Mutations in a nanobody directed against a Hymenobacter homeodomain-like protein

A glutamate stood at the heart of the site, on a helix bearing further acidic and amide side chains, beside a patch of leucine, valine and phenylalanine. The target was a homeodomain-like domain-containing protein from Hymenobacter, possibly a single domain of it, and the binder was a 121-residue nanobody. All structures were modelled, and every change in binding reflects a prediction rather than a measurement.

Target sequence: MVLTKSVHPDPGMEPLTREQQIEALRKNLTVADQEKICARHHIGRATYYRIIQAFDLKNKVMLDIVQLAEANKQAADQRAEQAAASLKKLL

Starting binder: QVQLQESGGGLVQAGGSLRLSCAASGRTPSVIEMGWFRQAPGTEREFVAAILLLLRLPYYADSVKGRFTISIDKAKNTVYLQMNSLKPEDTAVYYCAAGEGLRDDSDYAYWGQGTQVTVSS

Residues are numbered sequentially along each chain, without an antibody scheme. Initially, binder I32 in CDR1 and L52, L54 and L55 in CDR2 gathered around that glutamate, target E70.

In trial 1, swapping in L to R at position 52 and R to Q at position 56, both in CDR2, gave a binder predicted to be stronger than the start. L52 had rested against target V66 and E70, whereas arginine formed a salt bridge with E70. Q56 stayed against target L16 but lacked the former hydrogen bond to the backbone of E14. The charge pairing plausibly helped, although the mutations came together and the pose shifted. This variant became the current lead.

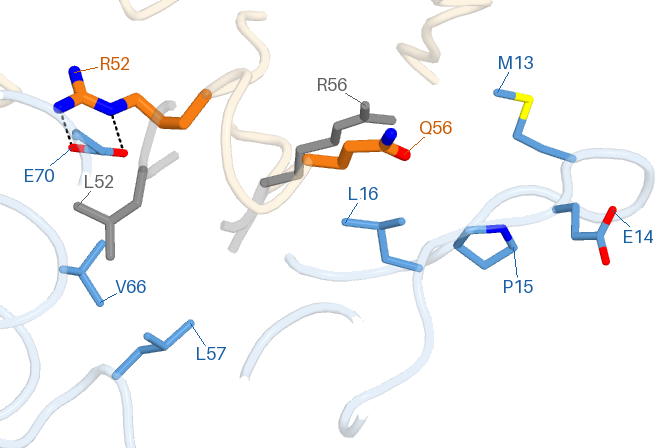
L to R at position 52 and R to Q at position 56 near target E14, L16, V66 and E70, with old side chains gray, new ones orange and target residues blue. Each close-up shows one of several predicted models, with close polar atoms joined by dashes; a bond that most other predictions lack is treated as absent in the text.

Trial 2 combined R to L at position 52 with E to D at position 100 in CDR3, and the variant behaved in the model as a severely compromised binder. Leucine lost the salt bridge and only grazed target V66 and E70, while D100 lacked the backbone hydrogen bond that E100 had by then made to target Q74. This supported a role for R52 without isolating it.

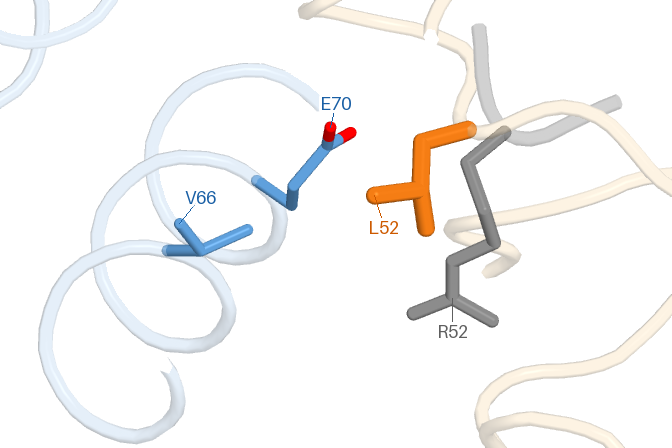
R to L at position 52, beside target V66 and E70.

In trial 3, S to Y at position 30 in CDR1 and L to Q at position 55 left the predicted hold far looser than the current lead's. S30 had hydrogen-bonded to target Q74 and Q78, and L55 had nestled against Q21, L25 and V66. No reliable pose emerged, so either the added bulk or the polar amide in a greasy patch could have been responsible.

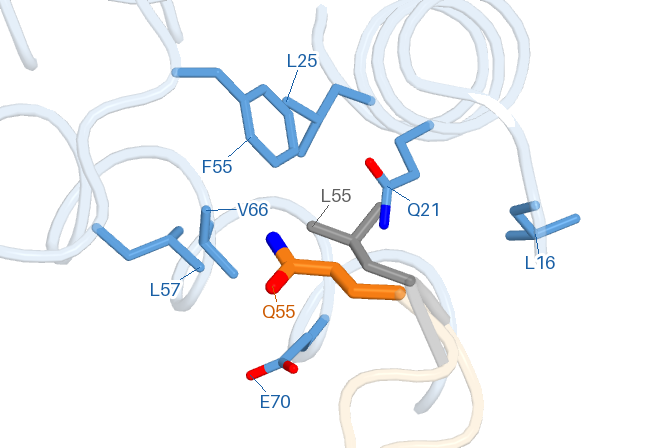
L to Q at position 55, laid onto the earlier pose near target Q21, L25 and V66.

Carrying L to I at position 54 and L to W at position 57 in CDR2, the binder of trial 4 was predicted to be weaker. Residue 54 left target A24 and A69 for K73 and Q74, keeping E70. The tryptophan spread beyond target L57 to Q21, L25, F55, M62 and V66, but the pose shifted and binder L55 lost its backbone hydrogen bond to Q21. Wider contact apparently did not repay the displacement.

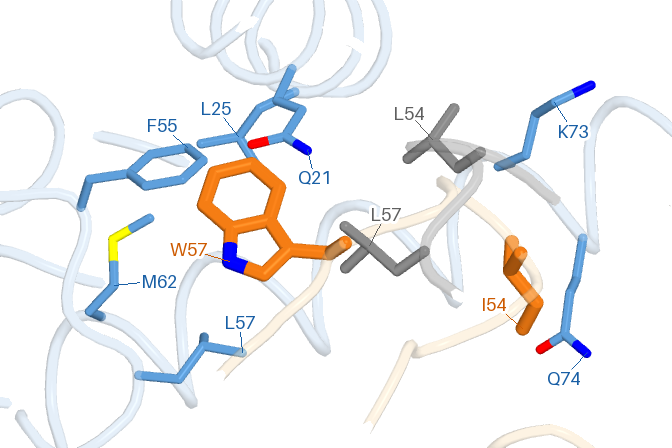
L to I at position 54 and L to W at position 57, with target L25, F55, M62 and K73.

In trial 5, introducing E to N at position 100 alone strengthened predicted binding. Packing against target Q74 replaced the backbone hydrogen bond, and binder R52 gained packing against E70. Removing a negative charge near an acidic helix may have been the benefit. The mutation was carried into the current lead.

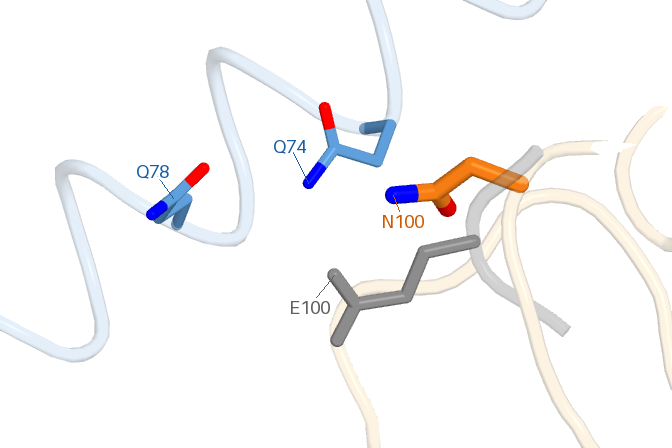
E to N at position 100, near target Q74 and Q78.

The variant of trial 6, with R to S at position 27 in CDR1 and L to F at position 54, was modelled as a poorer binder. Serine gave up the salt bridge to target E81. Phenylalanine added target L25 and N28 to the leucine's contacts with A24, A69, E70 and K73, but the pose moved and binder S30 slipped off D77 and Q78. Either mutation might have been costly.

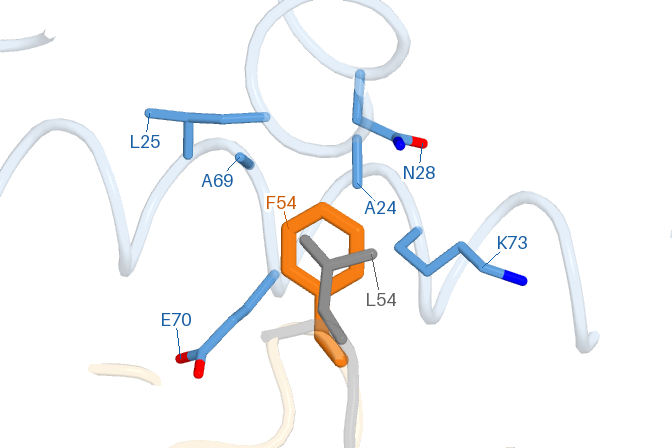
L to F at position 54, among target A24, L25, N28 and K73.

In trial 7, T to D at position 28 in CDR1 and L to Q at position 55 greatly loosened the predicted hold, leaving no trustworthy pose. T28 had merely brushed target E81, which an aspartate might repel. Glutamine at 55 had now featured in two such losses, casting suspicion on it, though it was never tested alone.

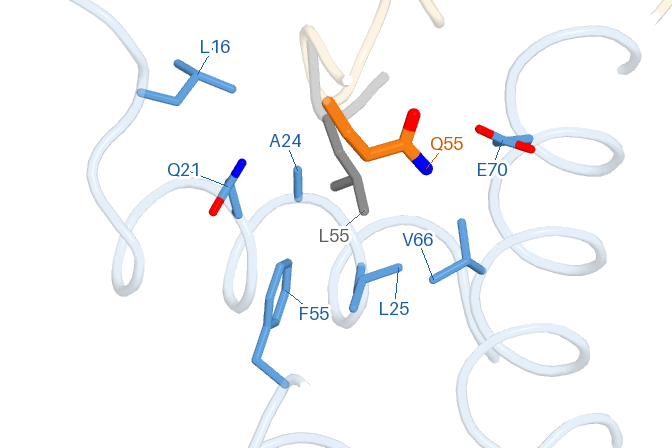
L to Q at position 55, superposed on the earlier pose beside target Q21, L25, F55 and V66.

With L to D at position 54 and L to I at position 55, the binder of trial 8 was expected to be far weaker. The model could not place it with confidence. Aspartate would have put a negative charge beside target E70 and removed the hydrophobic cover of A24 and A69, making it the likelier cause than the conservative isoleucine.

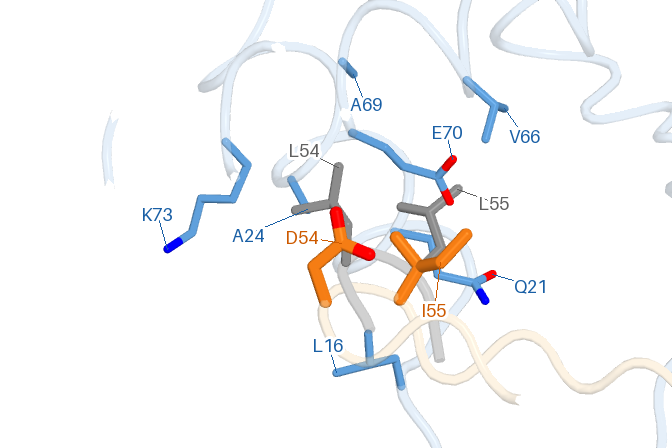
L to D at position 54 and L to I at position 55, laid onto the earlier pose near target Q21, A24, A69 and E70.

In trial 9, substituting L to F at position 54 by itself made a weaker binder in the prediction. The ring again reached target L25 and N28, while binder R27 lost packing on E81 and S30 on D77. A larger side chain here seemed to unsettle CDR1, and could have accounted for the loss in trial 6.

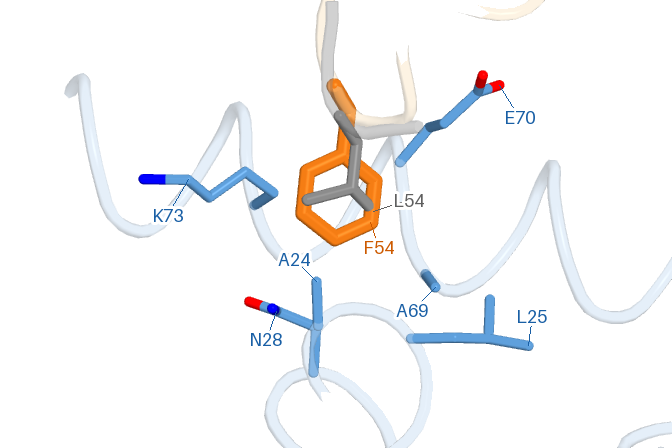
L to F at position 54, with target A24, L25, N28, A69 and E70.

The variant of trial 10, L to H at position 55, emerged from the model as a badly impaired binder. No dependable pose remained. As a lone mutation it established the sensitivity of this position, and suggested that a polar ring was a poor match for target L25, F55 and V66.

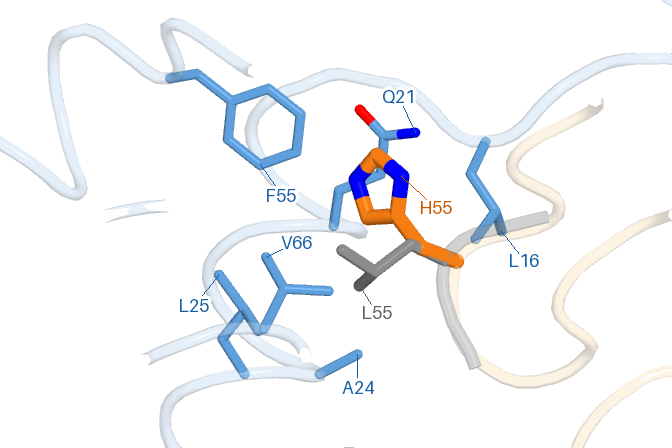
L to H at position 55, placed on the earlier pose among target Q21, L25, F55 and V66.

In trial 11, N to K at position 100 and L to F at position 102, both in CDR3, left the predicted hold about as it was. Lysine scarcely reached target Q74, against which asparagine had packed, and neither residue at 102 kept a stable contact. A positive charge at 100 offered no evident advantage, and the current lead was retained.

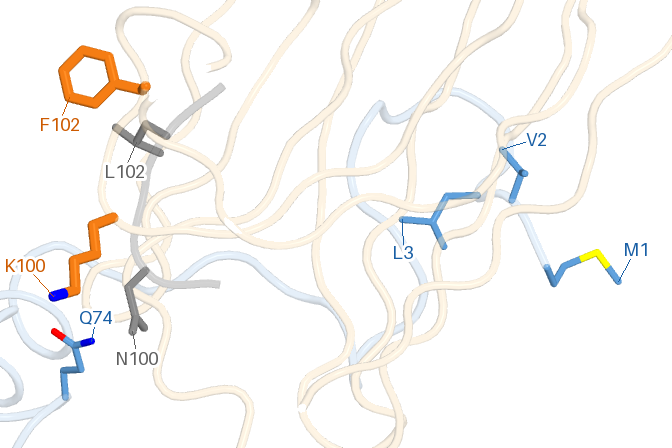
N to K at position 100 and L to F at position 102, with target M1, V2, L3 and Q74.

Bearing I to Y at position 32 and L to R at position 57, the binder of trial 12 was predicted to be much weaker. I32 had lain against target E70 and Q74, and binder L57 against target L57. With no credible pose, crowding by tyrosine and a charge on a hydrophobic surface both remained possible explanations.

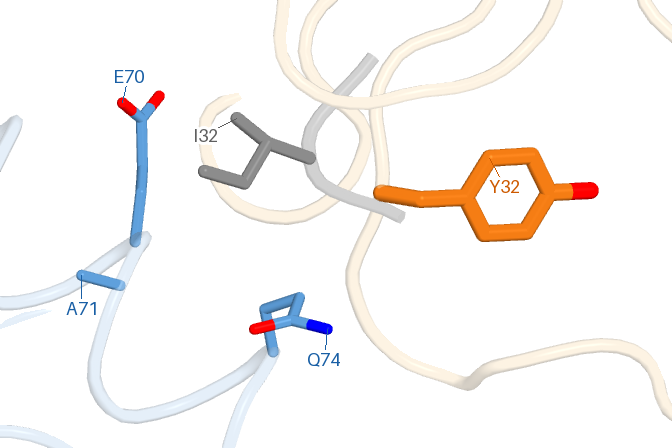
I to Y at position 32, laid onto the earlier pose by target E70, A71 and Q74.

In trial 13, swapping in P to Y at position 29 and I to S at position 32, both in CDR1, yielded a stronger predicted binder. Proline had made no lasting contact, whereas tyrosine lay along target D77, Q78 and E81 and hydrogen-bonded to E81. Serine kept E70 but released Q74, which in the shifted pose bonded to binder N100 and the backbone of V31. The tyrosine's ring and hydroxyl plausibly suited this polar stretch, though its share was not isolated. Both mutations entered the current lead.

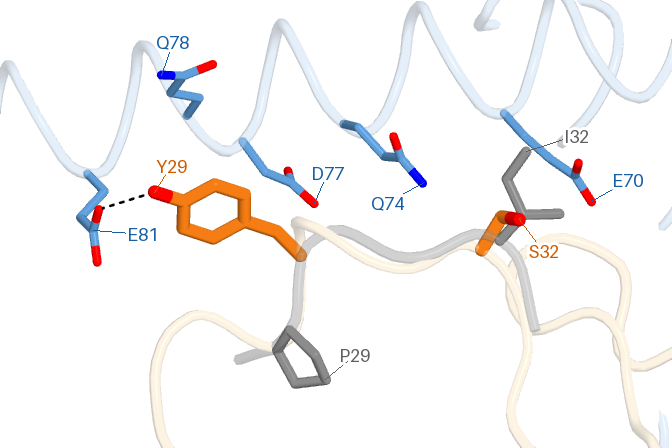
P to Y at position 29 and I to S at position 32, with the old binder laid onto the new pose near target E70, D77, Q78 and E81.

Trial 14 paired L to I at position 55 with L to F at position 57, and the variant was computed to be an improved binder. Isoleucine preserved the backbone hydrogen bond to target Q21 and the packing on Q21, L25 and V66, adding target F55. Binder F57 met target F55 and L57, as leucine had. Together they may have filled the hydrophobic patch more snugly, and isoleucine's acceptability pointed further to aspartate in trial 8. The pair was carried forward.

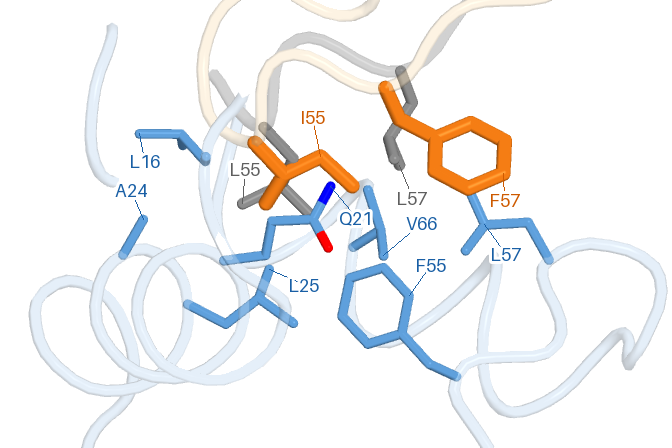
L to I at position 55 and L to F at position 57, against target Q21, L25, F55, L57 and V66.

In trial 15, Y to S at position 59 in CDR2 left the modelled hold essentially unchanged. Tyrosine had only skimmed target L57 and serine made no persistent contact, as expected of a peripheral position. The mutation was not kept.

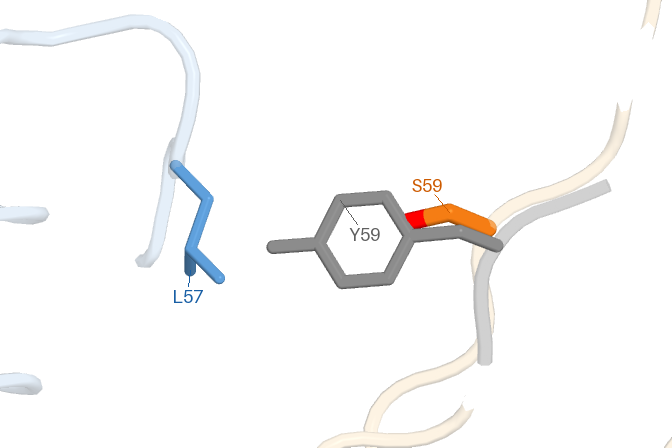
Y to S at position 59, near target L57.

Carrying I to F at position 55 and Q to I at position 56, the binder of trial 16 was far weaker by prediction. Binder F55 abandoned the isoleucine's pocket for target N28, A69, E70 and K73, and I56 left target L16. In the altered pose binder R27 lost its salt bridge to E81. The ring was perhaps too large for the pocket, although I56 may have contributed.

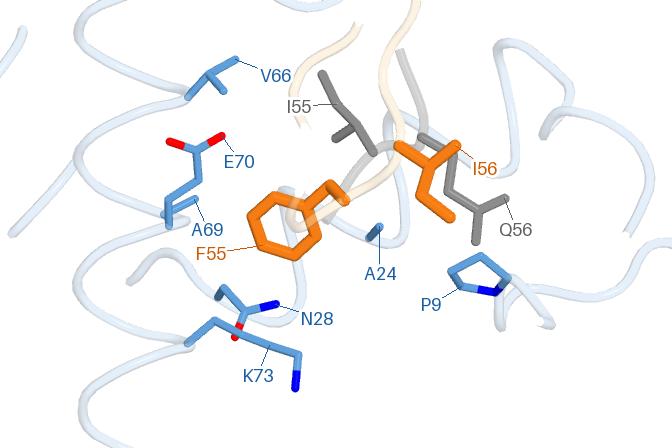
I to F at position 55 and Q to I at position 56, with target N28, A69, E70 and K73.

The best design overall came from trial 14. It combined Y29, S32, R52, I55, Q56, F57 and N100, had a confidently modelled interface, and was predicted to bind far better than the start.

Final binder: QVQLQESGGGLVQAGGSLRLSCAASGRTYSVSEMGWFRQAPGTEREFVAAIRLLIQFPYYADSVKGRFTISIDKAKNTVYLQMNSLKPEDTAVYYCAAGNGLRDDSDYAYWGQGTQVTVSS

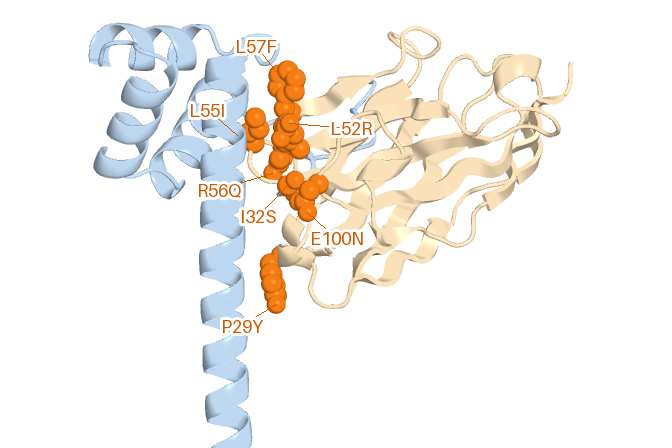
The whole final complex, with the target pale blue, the binder pale orange and side chains that differ from the start as orange spheres.

The predictions favored a hydrophobic CDR2 core flanked by partners for the target's polar helix. The core comprised leucine at binder position 54 over target A24 and A69, isoleucine at 55 against L25, F55 and V66, and phenylalanine at 57, with Q56 resting on target L16. Around it, binder R52 and R27 paired with target E70 and E81, Y29 lay along D77, Q78 and E81, a small S32 sat by E70, and a neutral N100 met Q74. Binder positions 59 and 102 appeared to matter little. The predictions disfavored phenylalanine at 54, histidine at 55 and glutamate at 100 and, on the less certain evidence of paired mutations, aspartate at 54, glutamine or phenylalanine at 55, tryptophan or arginine at 57, and loss of R52.